# Fitting a nanobody to a helix and strand of a GST N-terminal domain

The site posed a problem of mixed chemistry. Hydrophobic and aromatic side chains on a strand and a neighboring helix lay among acidic and polar groups, so a binder had to cover nonpolar surface while accommodating the charges around it. The target was a GST N-terminal domain-containing protein from a Clostridia bacterium, possibly a single domain of the full protein. Every structure and binding outcome described here was computed, not measured.

Target sequence: MLKLYGTTACPSCRRVLEFARKHNIEVEEKDISTDEQSVKEVLEIGGKRQVPLLVDESANISMYESEEIIDYLKQKYVKEDSLLD

Starting nanobody sequence: QVQLQESGGGLVQAGGSLRLSCAVSGITISSYSMYWYRQAPGKQRELVAIIFRSGYEVYADSAKGRFTISRDNTKNTVYLQMDNLKPEDTAVYYCNARYSYLDYWGQGTQVTVSS

In silico complex, binder last:
Amino acid sequence: MLKLYGTTACPSCRRVLEFARKHNIEVEEKDISTDEQSVKEVLEIGGKRQVPLLVDESANISMYESEEIIDYLKQKYVKEDSLLD
Amino acid sequence: QVQLQESGGGLVQAGGSLRLSCAVSGITISSYSMYWYRQAPGKQRELVAIIFRSGYEVYADSAKGRFTISRDNTKNTVYLQMDNLKPEDTAVYYCNARYSYLDYWGQGTQVTVSS
Repeated sequence: MLKLYGTTACPSCRRVLEFARKHNIEVEEKDISTDEQSVKEVLEIGGKRQVPLLVDESANISMYESEEIIDYLKQKYVKEDSLLD
Repeated sequence: QVQLQESGGGLVQAGGSLRLSCAVSGITISSYSMYWYRQAPGKQRELVAIIFRSGYEVYADSAKGRFTISRDNTKNTVYLQMDNLKPEDTAVYYCNARYSYLDYWGQGTQVTVSS
């Protein structure tokens, strides 16, 4: 299960979600602006109140920073396709 | 031709340490995100650690606090320092380089941790 902690006002969070949707990567969204439990989770998991935070439960990892999150999702969840570099 | 060659594996007692190396040729590692994976007998291959091009490091929960990924761009080599090893860490460890859709793998190095 993938979880993405973010807010609706966060452009970096939106970029991650758009990448996930484009590639049919299912992500549970957790909104820290309206959900105090999600704020506690971000602090507990990542160590700081910062978004986006990706949690990949299947790999037991978490990470900040939208560029690195997208790189990770591309490499693990995007199947080999017709796009060539 | 791109080659990734892991080394530094072996047999070690529980509580011990090993340093794995991944020597890379054919690409410049500073342009790639570098990964360590491991696969134990009868288990799926699992992620251990990542070092992104930016230098940002990510660790699987099983590795946090015990393992350290690093790289030396002048030697074009990636390392995995493994401390406080446990029998559960016994696996073949693989080095992997990624950029966009490019994907290169090493052959793996065996790590065996005895109790």

Residues were numbered sequentially along each chain, without an antibody numbering scheme. Each design was made from the reference, meaning the best design up to that point, and compared with it. Substitutions always refer to the nanobody.

## Design 1: R98T

R98, in CDR3, lay against target Q75 and hydrogen-bonded to its backbone. With threonine there, predicted binding was essentially unchanged, and the starting sequence remained the reference.

T98 kept the Q75 contact without the hydrogen bond. Elsewhere, binder I50 reached target I61 and binder R53 formed a salt bridge with target D71, while binder S33 lost its hydrogen bond to D71. These gains and losses may have canceled.

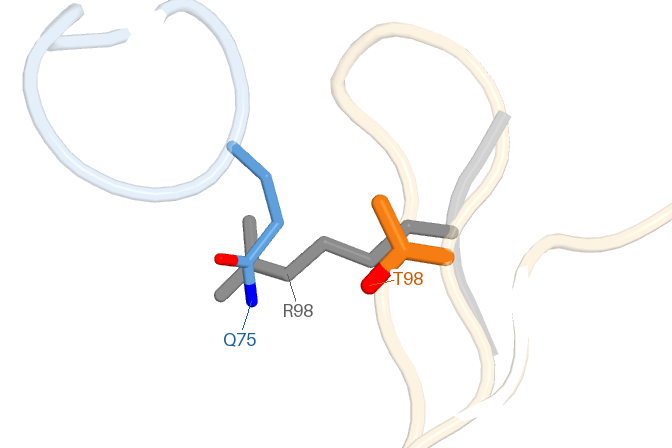
R98T beside target Q75, with the old side chain in gray, the new one in orange and the target in blue. Only one of the repeated predictions is pictured each time, with dashes for its possible hydrogen bonds; a bond that most other predictions lack is treated as absent in the text.

## Design 2: Y35F

Y35, in CDR1, rested against Q75 on the target helix and formed a hydrogen bond with it. Phenylalanine was predicted to impair binding and was not kept.

No reliable pose emerged. Since the substitution removed only a hydroxyl, that polar group probably helped seat the ring beside the glutamine.

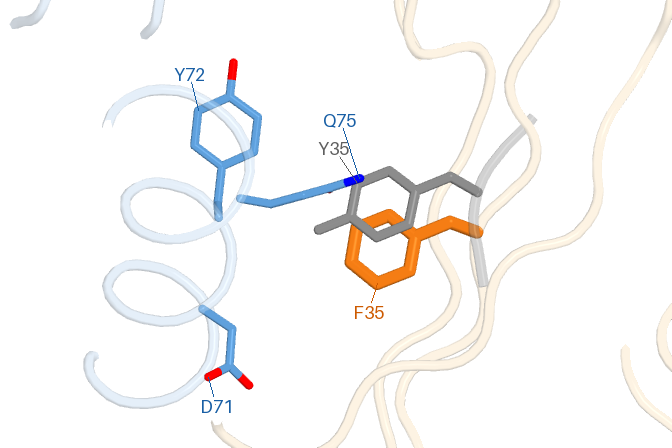
Y35F with target D71, Y72 and Q75.

## Design 3: Y101L

Y101, in CDR3, contacted the hydrophobic side chain of target L83. The leucine variant was expected to be a weaker binder and was set aside.

Its position on the target was uncertain. Hydrophobicity alone seemed insufficient here, perhaps because a flat ring with a polar edge suited the surroundings better.

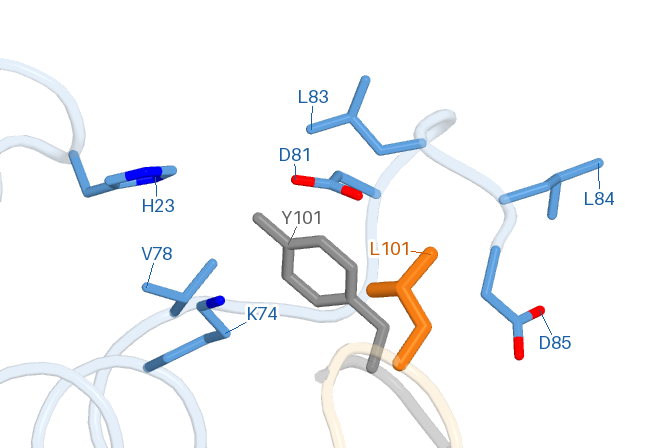
Y101L with nearby target residues, including K74, V78, D81 and L83.

## Design 4: R98G

R98G removed the whole CDR3 side chain that lay along target Q75 and bonded to its backbone. Predicted binding was improved, and this design became the reference.

G98 only grazed Q75, but the backbone of binder Y99 gained a hydrogen bond to that residue. Glycine's small size and flexibility may have let the loop settle in a way that arginine and threonine did not.

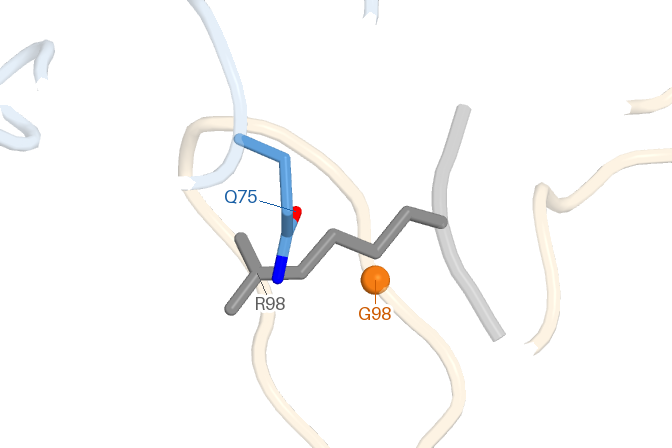
R98G next to target Q75.

## Design 5: S100R

S100, in CDR3, touched K74 on the target helix. Arginine was predicted to be harmless but offered no clear gain, so serine stayed.

R100 contacted target L83 instead. The longer side chain appeared to trade one contact for another of similar value.

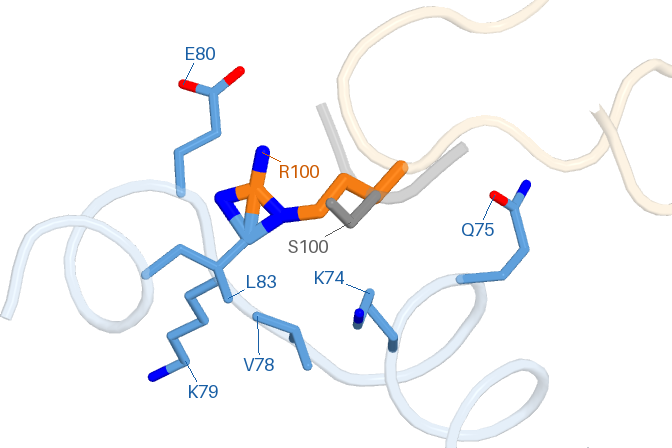
S100R with target K74, Q75, E80 and L83 among the residues drawn.

## Design 6: F52K

F52, in CDR2, sat among target M63, E68, D71 and Y72, spanning strand and helix. Lysine sharply reduced predicted binding and was rejected.

The complex could not be modelled with confidence. Although a positive charge might seem suited to the nearby acids, a flexible lysine probably could not replace the ring's nonpolar contact with M63 and Y72.

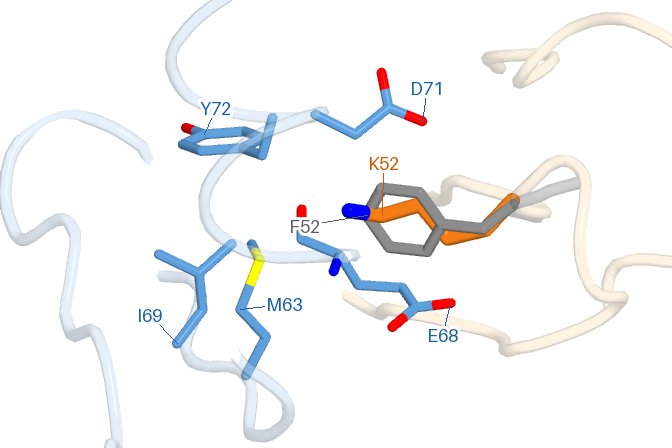
F52K amid target M63, E68, D71 and Y72.

## Design 7: Y35R and F52S

Y35 in CDR1 now contacted target Q75 without a hydrogen bond, while F52 in CDR2 met target M63, E68, D71 and Y72. Replacing them with arginine and serine gave what was expected to be a much weaker binder, and neither substitution was kept.

No dependable pose was found. Serine would leave much of the phenylalanine's space empty, but the paired change prevented assigning the loss to either position.

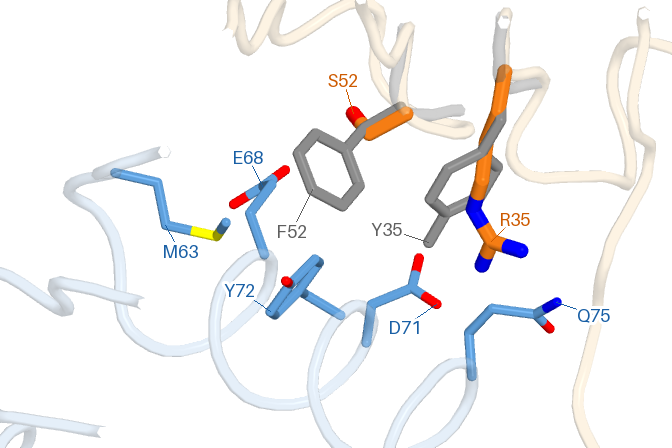
Y35R and F52S with target M63, E68, D71, Y72 and Q75.

## Design 8: F52Y and Y59H

This design added a hydroxyl to F52, the ring facing target M63, E68, D71 and Y72. It also placed histidine at CDR2 position 59, where tyrosine had brushed target N60 and I61. The pair was predicted to be very harmful and was discarded.

The binding geometry was unresolved. The extensive contacts of F52 made it the likelier cause, although this design could not establish that.

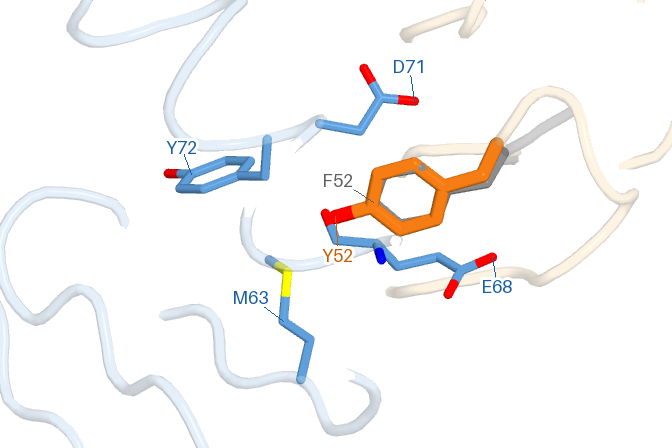
F52Y with target M63, E68, D71 and Y72.

## Design 9: G98E

G98 in CDR3 made only marginal contact with target Q75. With glutamate in its place, predicted binding was reduced, so glycine was retained.

E98 brought a negative charge near target D71. Repulsion may have contributed, as may the loss of the backbone freedom that glycine provided.

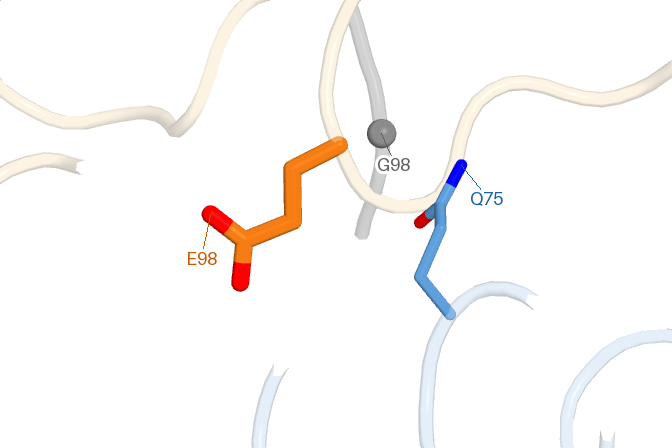
G98E beside target Q75.

## Design 10: F52H

Histidine offered a smaller, more polar ring in place of F52, against target M63, E68, D71 and Y72. It was predicted to impair binding severely, and the reference stood.

The variant had no convincing placement. An aromatic ring was apparently not enough, and the size and hydrophobicity of phenylalanine probably mattered too.

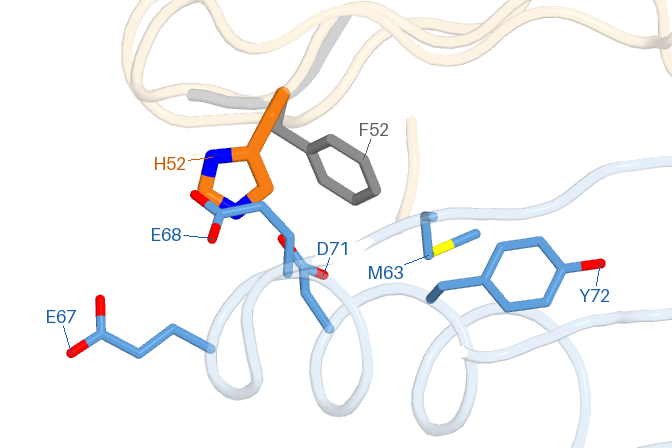
F52H with target M63, E67, E68, D71 and Y72.

## Design 11: F52W and Y99F

F52W enlarged the CDR2 ring that contacted target M63, E68, D71 and Y72. Y99F removed a hydroxyl from the CDR3 residue whose backbone bonded to target Q75. Predicted binding was greatly reduced, and both were dropped.

No trustworthy complex was obtained. Phenylalanine could in principle preserve a backbone bond at 99, so crowding by tryptophan was a plausible explanation, though the effects were not separated.

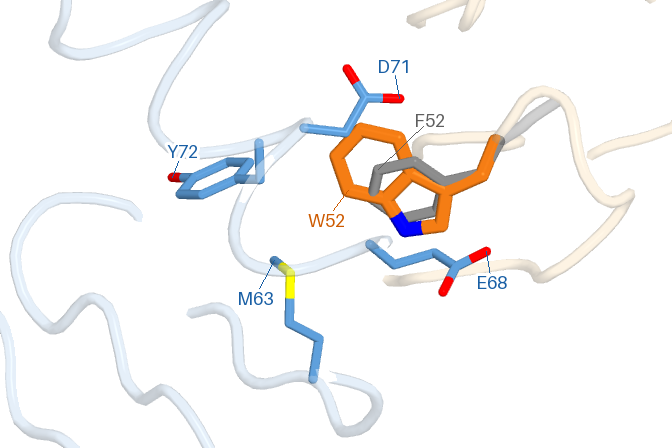
F52W among target M63, E68, D71 and Y72.

## Design 12: S33D and Y101H

S33 in CDR1 hydrogen-bonded to target D71, and Y101 in CDR3 now touched target E80 as well as L83. The variant with aspartate and histidine at these positions was expected to be a stronger binder. It became the reference, carrying both substitutions along with R98G.

H101 retained contact with E80, while D33 placed its negative charge close to D71, normally an unfavorable arrangement. These contacts did not explain the gain, and neither substitution could be credited alone.

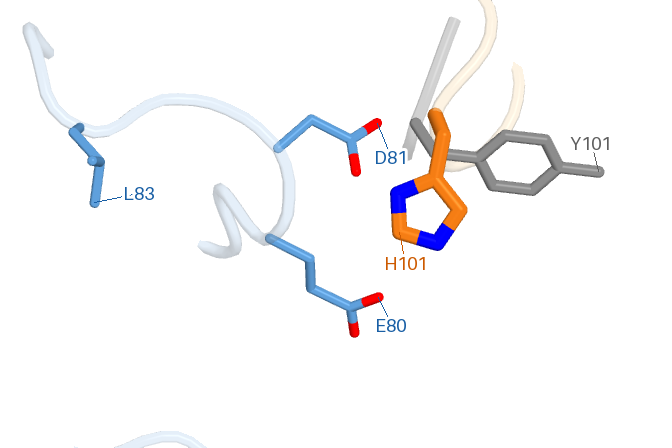
Y101H with target E80, D81 and L83.

## Design 13: Y56D and Y99N

Y56 in CDR2 lay across target M63, Y64, E65 and E68 and hydrogen-bonded to the Y64 backbone. Y99 in CDR3 bonded through its own backbone to target Q75. Aspartate at 56 with asparagine at 99 was predicted to be strongly harmful, and the pair was not adopted.

The pose was too uncertain to interpret. Exchanging a broad ring for an acid beside target glutamates could account for the loss, but Y99N may also have contributed.

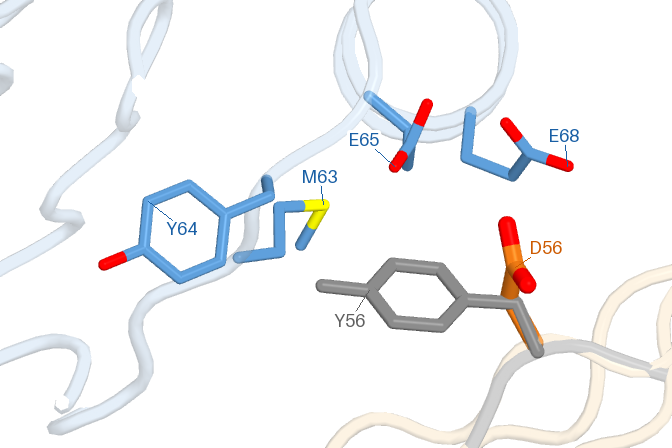
Y56D with target M63, Y64, E65 and E68.

## Design 14: I50L

I50, in CDR2, leaned against the ring of target Y72. Leucine left predicted binding about the same, and the reference kept isoleucine.

L50 maintained the Y72 contact. A hydrophobic side chain of equal size seemed adequate despite its different branching.

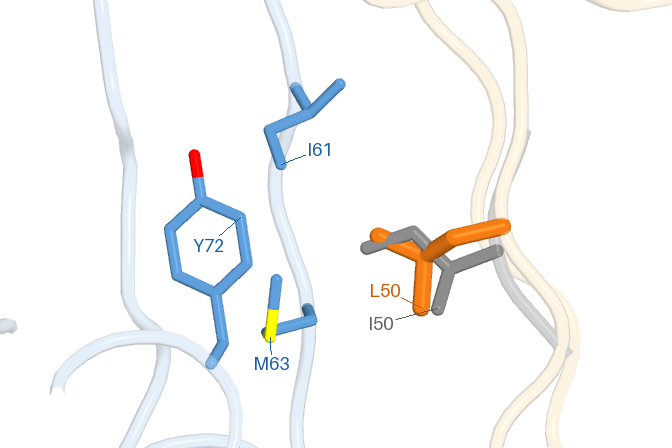
I50L with target I61, M63 and Y72.

## Design 15: F52T

Threonine replaced the F52 ring where it met target M63, E68, D71 and Y72. A far weaker binder was expected from this substitution, which was not carried forward.

The prediction gave no well-defined complex. A short, partly polar side chain probably could not span the space between strand and helix.

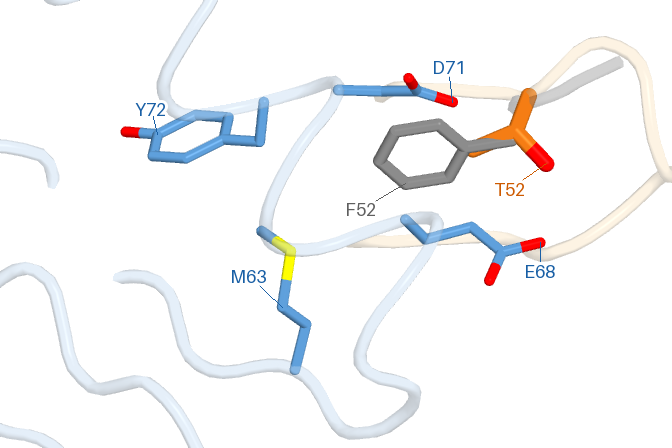
F52T facing target M63, E68, D71 and Y72.

## Design 16: I50K

I50K put a charged side chain at the CDR2 position that contacted target Y72. Predicted binding was markedly reduced, so isoleucine stayed.

The nanobody could not be placed reliably. Given that leucine was tolerated, the likely cost was burying a charge against a largely nonpolar patch.

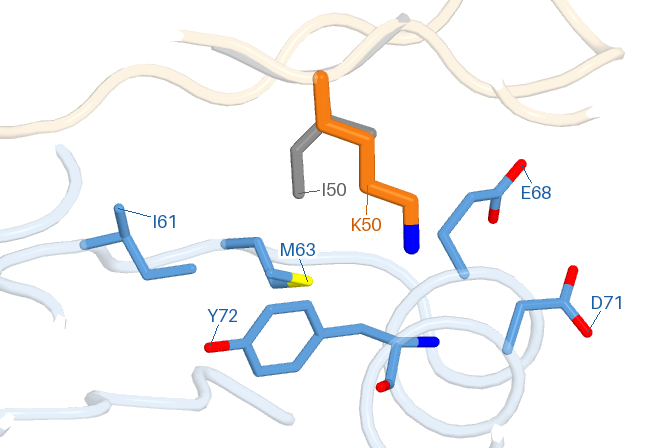
I50K with target I61, M63, E68, D71 and Y72.

## Design 17: D103S

D103, in CDR3, was only just in contact with target Q75. Serine was predicted to be helpful, and this design became the reference.

S103 touched Q75 just as lightly, so direct contacts did not explain the improvement. Removing a negative charge near an acidic surface may have helped, or the loop's conformational preferences may have shifted.

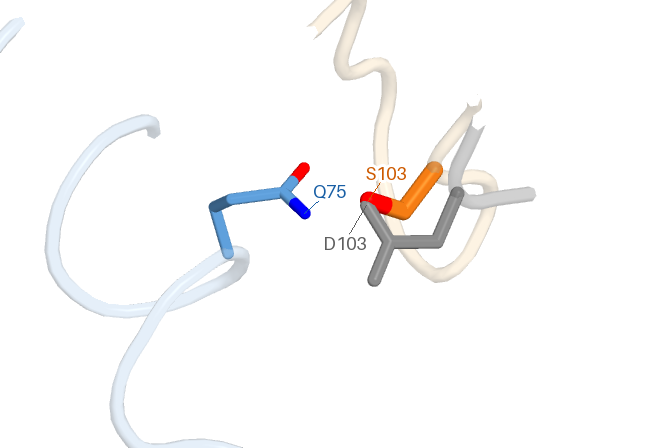
D103S near target Q75.

## Design 18: V58A

V58, in CDR2, contacted I61 and M63 on the target strand. Shortening it to alanine was predicted to be harmless, with no clear benefit, and valine was retained.

A58 still reached both residues, suggesting that a small nonpolar group sufficed here.

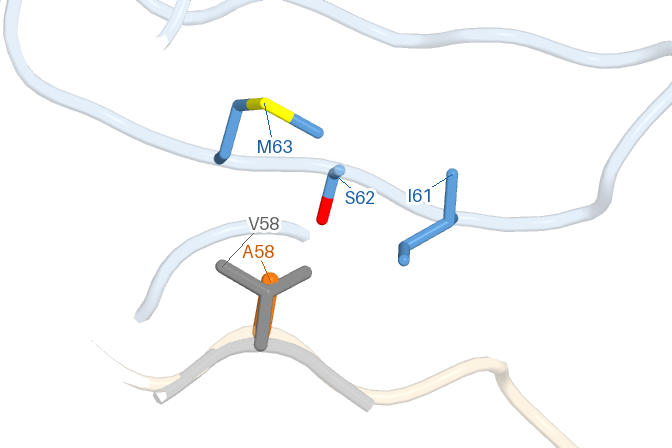
V58A against target I61, S62 and M63.

## Design 19: F52Y

In the current reference, F52 in CDR2 contacted target M63, E68 and Y72. Tyrosine, introduced alone this time, was predicted to impair binding severely and was rejected.

No credible pose resulted. The added hydroxyl was thus enough to cause a large predicted loss, perhaps because it lacked room or a hydrogen-bond partner. This supported the suspicion that F52Y had been harmful in design 8.

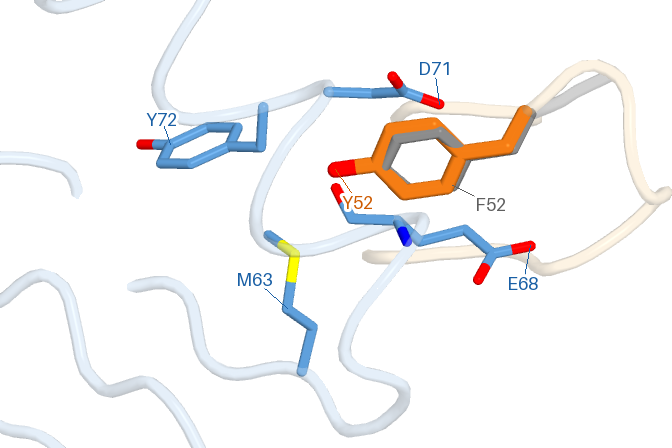
F52Y with target M63, E68, D71 and Y72.

## The best design

Design 17 was the best overall, carrying S33D, R98G, Y101H and D103S. Its predicted binding was greatly improved over the start, and its interface was modelled with moderate confidence.

Final nanobody sequence: QVQLQESGGGLVQAGGSLRLSCAVSGITISSYDMYWYRQAPGKQRELVAIIFRSGYEVYADSAKGRFTISRDNTKNTVYLQMDNLKPEDTAVYYCNAGYSHLSYWGQGTQVTVSS

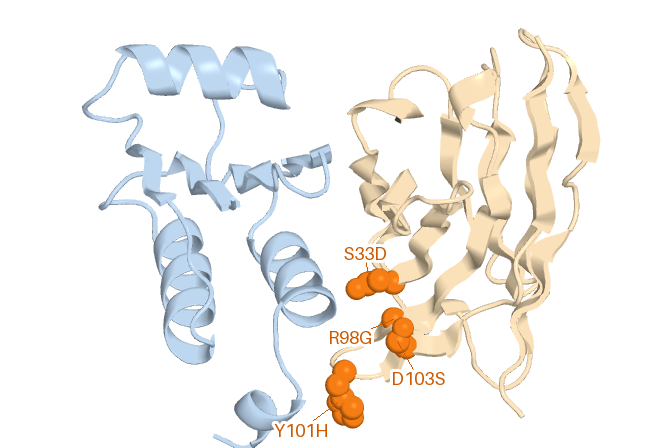
The whole final complex, with the target in pale blue, the binder in pale orange and the side chains that differ from the start as orange spheres.

## What the predictions favor at this site

The predictions favored a hydrophobic core, supplied mainly by CDR2, over target I61, M63 and Y72. Binder position 52 needed phenylalanine: lysine, histidine, threonine and tyrosine each caused large predicted losses alone, as did serine and tryptophan in paired substitutions. Position 50 accepted isoleucine or leucine but not lysine, and position 58 accepted valine or alanine. Framework L47 added further contact with target I61.

Polar contacts surrounded this core in the final model. Binder R53 formed a salt bridge with target D71, binder S54 hydrogen-bonded to target E68, and binder D61 paired backbones with target N60, although none was tested by substitution. Binder Y56 covered the target's Y64 and E65 loop and appeared worth keeping, on the evidence of one paired change. Beside target Q75, tyrosine was preferred to phenylalanine at binder position 35.

In CDR3, the predictions favored glycine at 98, which accompanied the backbone bond from Y99 to target Q75, and serine over aspartate at 103. Position 100 tolerated serine or arginine. At 101, leucine was disfavored, while histidine, which touched target L83 in the final model, was supported only together with S33D. Acids at 98 and 103 were best avoided, but D33 beside target D71 showed that this was no general rule against negative charge. The clearest things to avoid were replacing F52 and putting a charge into the hydrophobic core.